Biochemist: A leucine on one helix of the target sits cradled by antibody side chains. That target is a bacterial DUF2007 domain-containing protein, and the binder is an Fv, its heavy (HC) and light (LC) chains each numbered sequentially.

Target: MALKQVYKAENELMANTIKDLLESNGIPALVHSFQIPAYDGIAQVMRPVWGEVLVEEENLNAAQELIQGFLSGEPGNEPEADNFEEDGNR

Starting design: VH: EVQLVQSGAEVKKPGESLKISCKGSGYNFTLYWIGWVRQMPGKGLEWMGMIFPLSGRTYYSEKFKVQVTISADKSISTAYLQWSSLKASDTAMYYCARENILVPYDEQYWGQGTLVTVSS VL: DIVMTQTPLSLSVTPGQPASISCRSSQSLLFSYGKTALHWYLQKPGQSPQLLIYEASNRASGVPDRFSGSGSGTDFTLKISRVEAEDVGVYYCMQSFQAPWTFGQGTKVEIK

Backbone model:
Amino acid sequence: MALKQVYKAENELMANTIKDLLESNGIPALVHSFQIPAYDGIAQVMRPVWGEVLVEEENLNAAQELIQGFLSGEPGNEPEADNFEEDGNR
Amino acid sequence: EVQLVQSGAEVKKPGESLKISCKGSGYNFTLYWIGWVRQMPGKGLEWMGMIFPLSGRTYYSEKFKVQVTISADKSISTAYLQWSSLKASDTAMYYCARENILVPYDEQYWGQGTLVTVSS
Amino acid sequence: DIVMTQTPLSLSVTPGQPASISCRSSQSLLFSYGKTALHWYLQKPGQSPQLLIYEASNRASGVPDRFSGSGSGTDFTLKISRVEAEDVGVYYCMQSFQAPWTFGQGTKVEIK
């Protein structure tokens, strides 16, 4: 069993929202926080994301579909046919 | 079309309970956070808290956390704001809104407001 | 709580003239990926608030292009290039960087 990242969360609220979405649709999800204090010696333009949401590999496509529909503002948490018509590497 | 329709104005006495509603239509109600905003007479806007109807997860402003209960009944696409014992200081306009936690991108929706008057 | 401070609190404008409203936050509203959790609302007399600008600079759907937002970090500005009669109301900045969400005090815009 392999866990795969399905979502990079900008904050804890978003991580929990995505977890709630997935679990309410029967997809177990794990929230993993990356919070590490920033230190003075690092002059970075960008900071790390807050954390990630992980699912089992077998659920990755279904979870991605649910998350994509959710983030686009489209209704529904039912599986949709993907828009690809062939087996691509993308 | 997306709409949030709130229950009608209320005139109450101190100590009474009250539950006001916000019904969402024209979209999948369970997939959007619903927030509550207070506006006291002649004052600005105050965020009270929000709920994700799909899971029932809630967030509260600390100021309102023990004063109100936010809930939802997703089977009838309705969110609620509830007091167990009203005070005169609860006199205000109350709005529900579909919260903009995600970049909604180019739309946001507010209810029409519910005026609550609490007086002896 | 993040304190949002608006200036001015009141503005009286001749029709057709520009207006500018400032908003300052008590801490940065910039997320690590470059998004800014600062939004502008207009509440017209007797109406619910409506979103004007999201993420500091993006106009909401249906908002005329005479409205623009700018700024970053802690200092933000809403500009109206030519104030019209329908622009009368109270303007609020609001942050959604950290719960609880907080509003500025409001800026009342009137036509003189």

Structural biologist: All structures and binding effects here are computed, not measured. That leucine is target Leu13, held by HC Trp33, Met50, Tyr59 and Ile101 and by LC Trp101.

Biochemist: The first round takes HC Tyr32 to Phe and HC Leu102 to Val. The tyrosine hydrogen-bonds to the backbone of target Gly73; the leucine rests against target Met14, Phe70 and Leu71. Is binding left intact?

Structural biologist: No, predicted binding is severely impaired, and no reliable pose emerges. Losing the hydroxyl or shortening the hydrophobic side chain could be responsible.

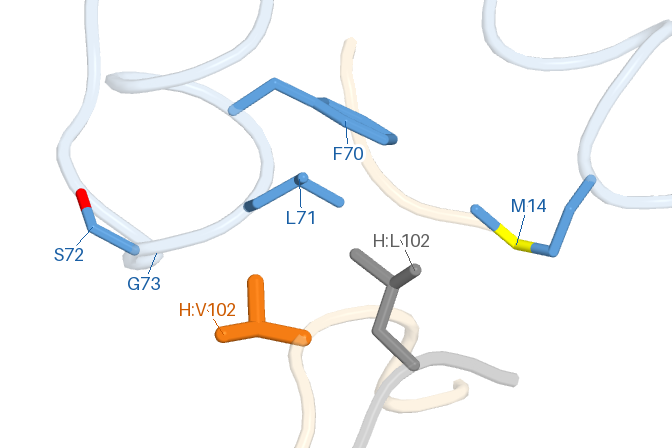
HC Leu102 to Val near target Met14, Phe70 and Leu71, with the old side chain gray, the new orange and target residues blue. Throughout, dashed lines are the polar contacts of just the one model drawn; the description keeps to bonds found in a majority of the models.

Biochemist: From the start again: HC Tyr32 to Leu, HC Ser55 to Lys and LC Tyr33 to His. The originals respectively bond to target Gly73, bond to Asp20 and lean on Glu10. The effect?

Structural biologist: Negative, and predicted to be strongly so. The docking becomes uncertain. Lysine complements aspartate's charge but may be too long for serine's place.

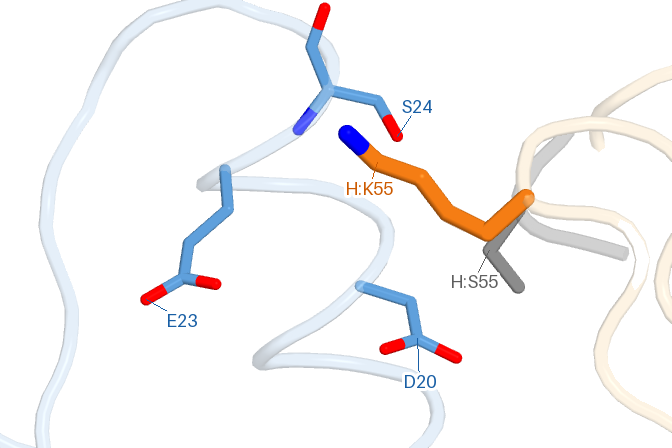
HC Ser55 to Lys beside target Asp20, Glu23 and Ser24.

Biochemist: Take HC Tyr32 to Phe, HC Trp33 to Met and LC Ser32 to Gly. Besides the tyrosine's bond, the tryptophan covers target Leu13 and hydrogen-bonds to Thr17, and the serine bonds to target Pro48's backbone. What does this do to the complex?

Structural biologist: Weakens it greatly in the prediction, leaving no dependable structure. Each edit removes a hydrogen-bond donor, a plausible cost.

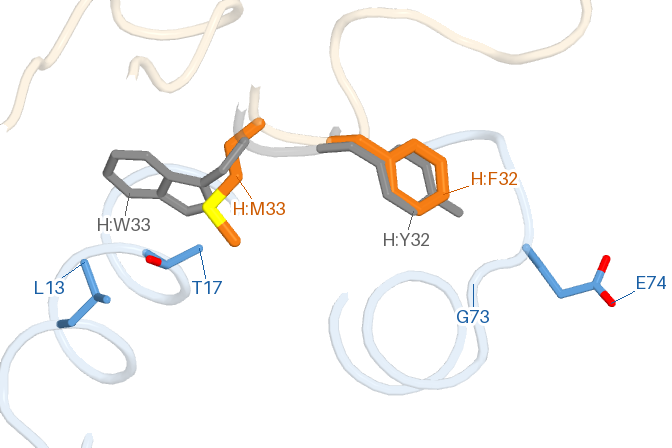
HC Trp33 to Met and Tyr32 to Phe, with target Leu13, Thr17 and Gly73.

Biochemist: Next, HC Ser55 to Asp, LC Gly34 to Phe and LC Ser96 to Asp. Only HC Ser55 has a steady partner, target Asp20. Up, down or flat?

Structural biologist: Predicted binding goes far down, without a settled pose. Repulsion between aspartates is plausible, though the LC edits might also disturb their loops.

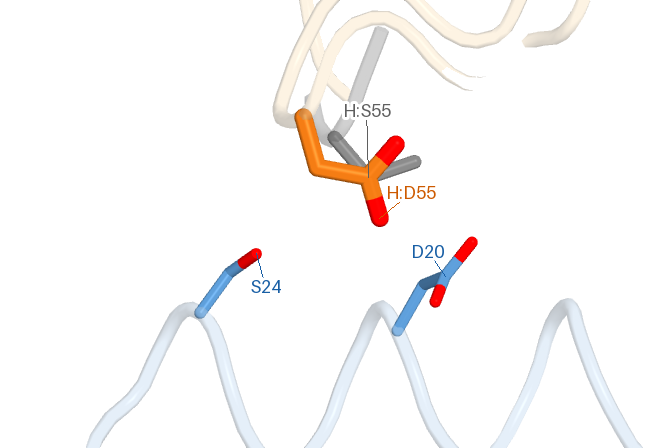
HC Ser55 to Asp near target Asp20 and Ser24.

Biochemist: Consider HC Tyr32 to Trp and LC Tyr33 to Ser, replacing the partners of target Gly73 and Glu10. Does the variant retain, exceed or fall short of the incumbent's binding?

Structural biologist: It exceeds it in the prediction and becomes the incumbent. The tryptophan only grazes target Gly73, while the pose shifts: LC Ser33 and Ser32 make backbone hydrogen bonds with target Glu10, and LC Phe31 settles against it. That rearrangement may explain the gain, but neither edit can claim it alone.

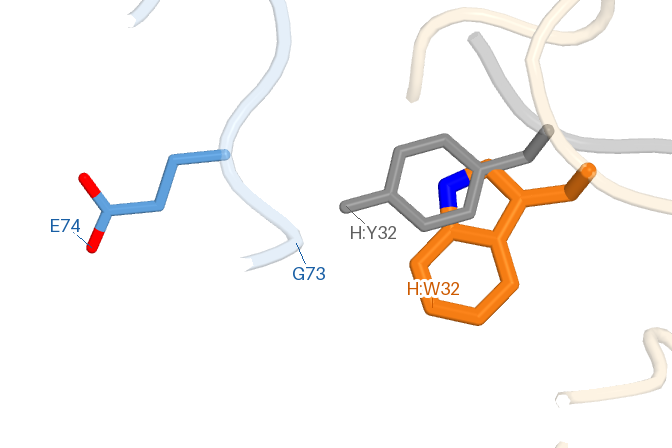
HC Tyr32 to Trp beside target Gly73 and Glu74.

Biochemist: On that design, HC Trp32 goes to His and HC Arg57 to Gln. The tryptophan skims target Gly73; the arginine lies along target Asn16 and forms a salt bridge with Asp20. Is the effect on affinity positive, negative or null?

Structural biologist: Negative, by a large computed margin, with no trustworthy pose. Neutral glutamine cannot keep the salt bridge, which is one likely cause.

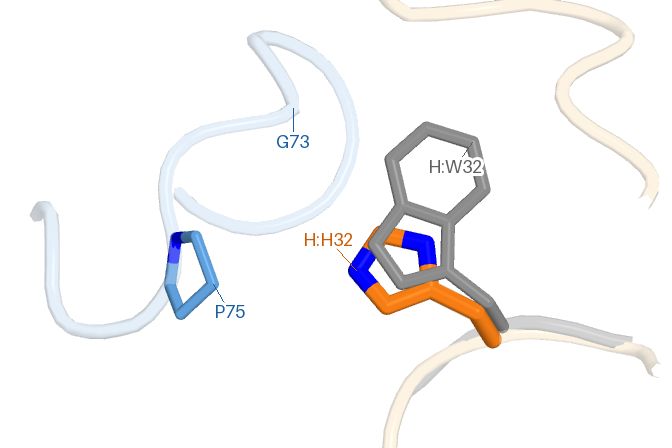
HC Trp32 to His near target Gly73 and Pro75.

Biochemist: Now HC Phe52 to His, HC Val103 to Ile and LC Phe97 to Pro. The first contacts target Thr17, Asp20 and Phe70, the second meets Leu71, and the third brushes Asn11. Does binding survive intact?

Structural biologist: No, it is predicted to suffer badly, and the binder's placement is unclear. Histidine may be too polar for that packing role, and proline could distort its loop.

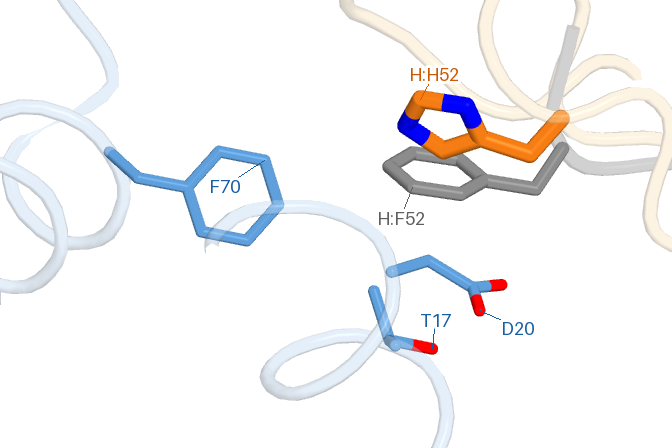
HC Phe52 to His with target Thr17, Asp20 and Phe70.

Biochemist: What about HC Trp33 to Ile and LC Phe31 to His? The tryptophan spans target Leu13 and Thr17, bonding to the latter; the phenylalanine touches target Glu10 and Met14. In a word?

Structural biologist: Negative. The computed drop is steep and the pose unresolved. Isoleucine lacks the indole's broad face and NH donor, as methionine does, but neither replacement appears alone.

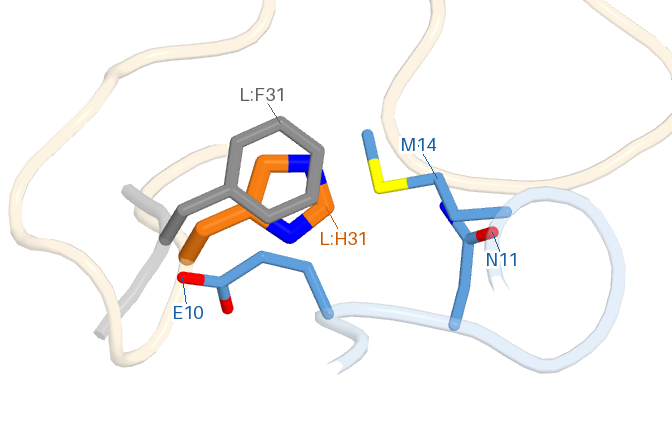
LC Phe31 to His beside target Glu10, Asn11 and Met14.

Biochemist: This round changes only HC Tyr105 to Phe. The tyrosine has no lasting contact with the target. What happens to the strength of the complex?

Structural biologist: Nothing notable is predicted, so the incumbent keeps its tyrosine. Phenylalanine finds no steady partner either, suggesting the hydroxyl contributes little.

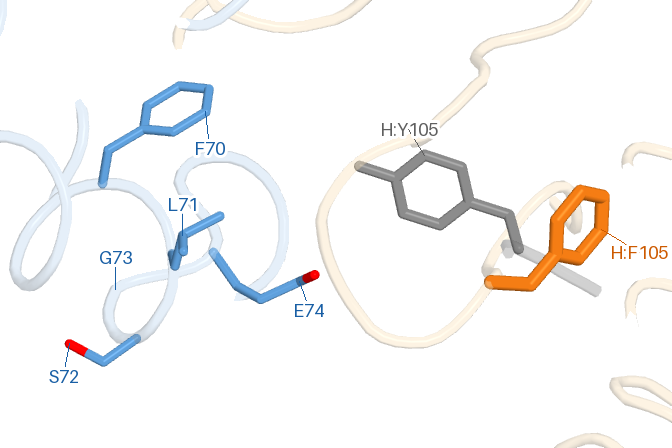
HC Tyr105 to Phe with the target stretch from Phe70 to Glu74.

Biochemist: Then HC Phe52 to Leu, LC Phe31 to Lys and LC Phe97 to Asn. The HC ring meets target Thr17, Asp20 and Phe70; LC Phe31 meets target Glu10 and Met14; LC Phe97 just reaches target Asn11. Up, down or flat?

Structural biologist: Down sharply in the model, with no convincing arrangement. Removing these rings together probably sacrifices packing surface, though their shares can't be separated.

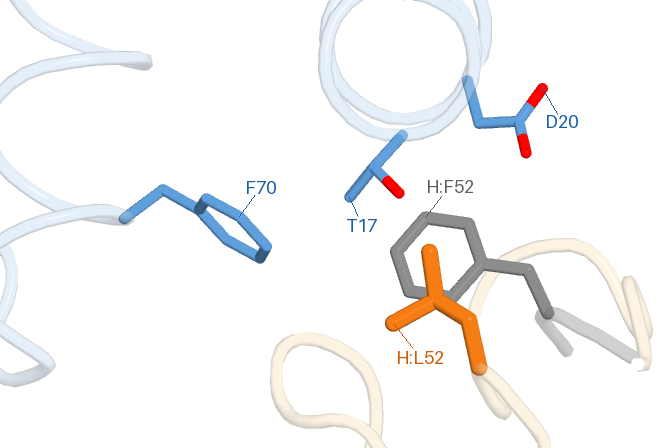
HC Phe52 to Leu near target Thr17, Asp20 and Phe70.

Biochemist: HC Leu54 to Arg comes with HC Val103 to Thr. The leucine sits against target Leu21 and Ser24, the valine against target Leu71. Does this retain, exceed or fall short of the incumbent's binding?

Structural biologist: It is predicted to fall far short, and no clear pose results. Both edits put polar groups beside target leucines, which may spoil hydrophobic packing.

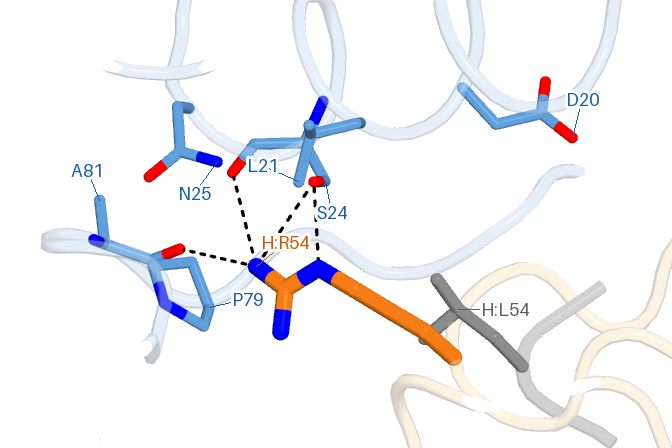
HC Leu54 to Arg beside target Asp20, Leu21 and Ser24.

Biochemist: Next is HC Leu102 to Phe. In the incumbent, the leucine touches target Met14, Thr17, Ile18, Phe70 and Leu71. Positive, negative or null for affinity?

Structural biologist: Positive in the prediction, making this the incumbent. Phenylalanine keeps those neighbors and also reaches target Tyr7. The gain belongs to this edit alone, probably because the larger ring fills a mostly hydrophobic pocket more completely.

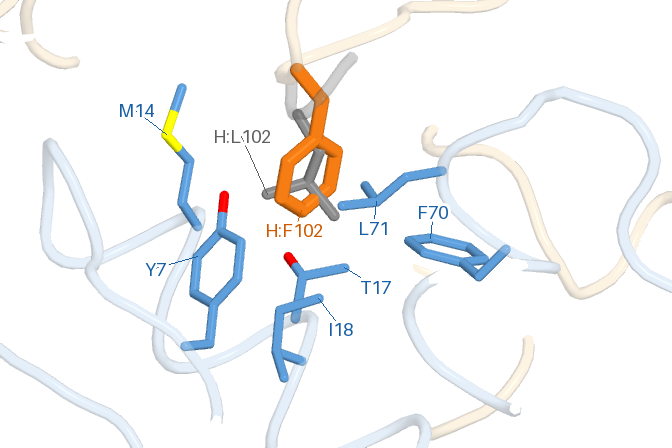
HC Leu102 to Phe among target Tyr7, Met14, Thr17, Ile18, Phe70 and Leu71.

Biochemist: From there, HC Leu31 to Met, HC Arg57 to Thr and HC Phe102 to Trp. The leucine touches target Phe70, the arginine meets target Asn16 and Asp20, and the phenylalanine occupies that pocket. Is binding left intact?

Structural biologist: No, modelled binding is heavily impaired and the geometry uncertain. Tryptophan may overfill the pocket, but the salt bridge is also removed, so this establishes no size limit.

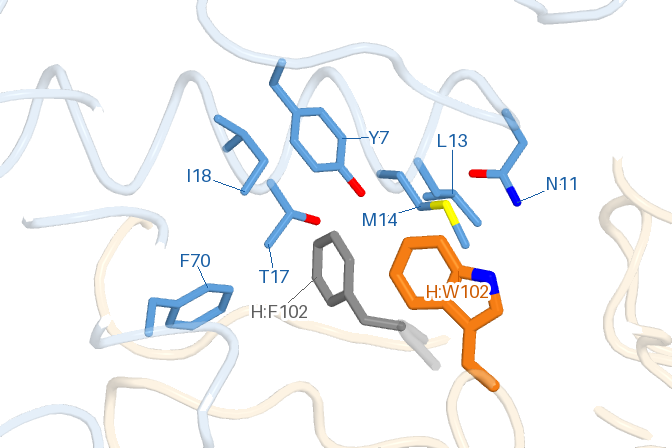
HC Phe102 to Trp with target Tyr7, Met14, Thr17, Ile18 and Phe70.

Biochemist: Take LC Ser32 to Glu and LC Trp101 to Tyr. The serine hydrogen-bonds to target Glu10 and rests on Pro48; the tryptophan flanks target Leu13. The effect?

Structural biologist: Negative, with a large predicted loss and no credible docking. The new glutamate could repel target Glu10, and tyrosine may cover target Leu13 less well.

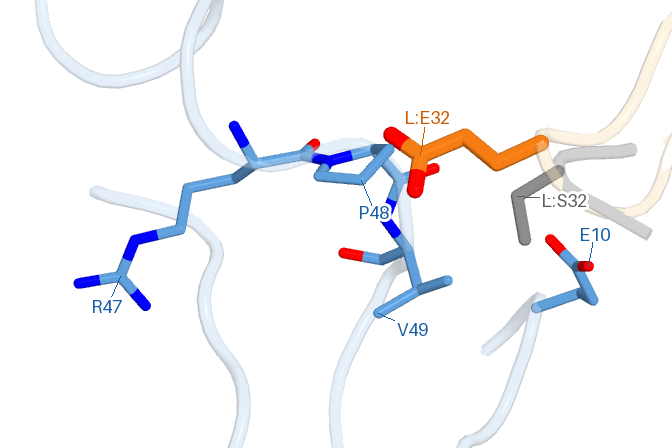
LC Ser32 to Glu near target Glu10, Arg47, Pro48 and Val49.

Biochemist: Now HC Val103 to Arg, LC Ser33 to Tyr and LC Ala99 to Thr. In this incumbent the valine has no steady partner, the serine makes a backbone hydrogen bond with target Glu10, and the alanine touches target Leu13. What does that do to the complex?

Structural biologist: Strengthens it, by prediction, and all three edits are kept. Arginine has no lasting target contact, the restored tyrosine lies against target Glu10, and threonine hardly reaches target Leu13. Elsewhere, HC Tyr59 gains a hydrogen bond to target Asn16, and LC Ser32 regains one to target Pro48's backbone. Those bonds may help, but the contacts don't reveal which edit is responsible.

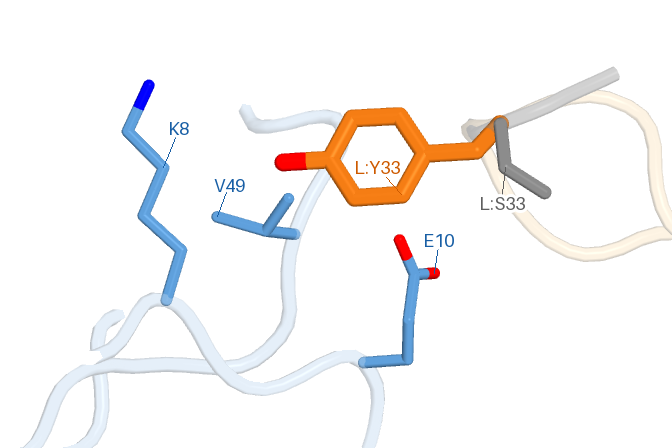
LC Ser33 to Tyr beside target Lys8, Glu10 and Val49.

Biochemist: Which design is best overall?

Structural biologist: That one. It carries HC Tyr32 to Trp, HC Leu102 to Phe, HC Val103 to Arg and LC Ala99 to Thr. Its predicted binding is far better than the start's, and its interface is modelled with confidence.

Final design: VH: EVQLVQSGAEVKKPGESLKISCKGSGYNFTLWWIGWVRQMPGKGLEWMGMIFPLSGRTYYSEKFKVQVTISADKSISTAYLQWSSLKASDTAMYYCARENIFRPYDEQYWGQGTLVTVSS VL: DIVMTQTPLSLSVTPGQPASISCRSSQSLLFSYGKTALHWYLQKPGQSPQLLIYEASNRASGVPDRFSGSGSGTDFTLKISRVEAEDVGVYYCMQSFQTPWTFGQGTKVEIK

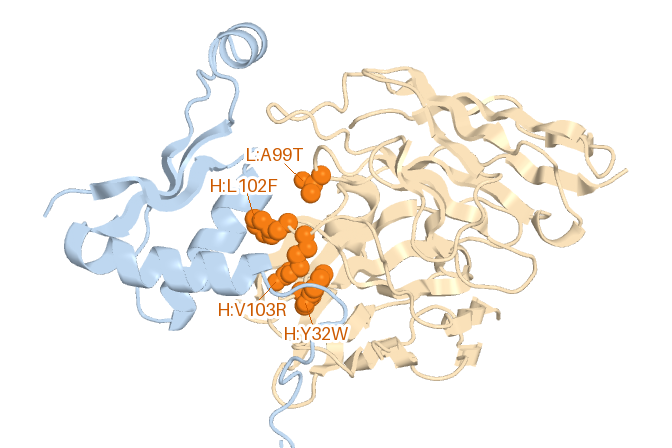
The whole final complex, with the target pale blue, the binder pale orange and side chains that differ from the start as orange spheres.

Biochemist: So what does this target want from a binder?

Structural biologist: The predictions favor hydrophobic packing edged with polar bonds. The clearest preference is phenylalanine over leucine at HC position 102, reaching target Tyr7, Met14, Ile18, Phe70 and Leu71. They also favor keeping the broad rings of HC Trp33, HC Tyr59 and LC Trp101 around target Leu13, aromatic HC Phe52 over target Thr17 and Phe70, and nonpolar HC Leu54 against target Leu21.

Target Asp20 is served by a small hydroxyl, HC Ser55, and a positive charge, HC Arg57. Target Glu10 is served by LC Ser32 and its aromatic neighbors. The predictions argue against placing acids beside either carboxylate, removing the salt bridge, or making the packing residues smaller or more polar, although those warnings rest on combined edits and are less certain for any single position.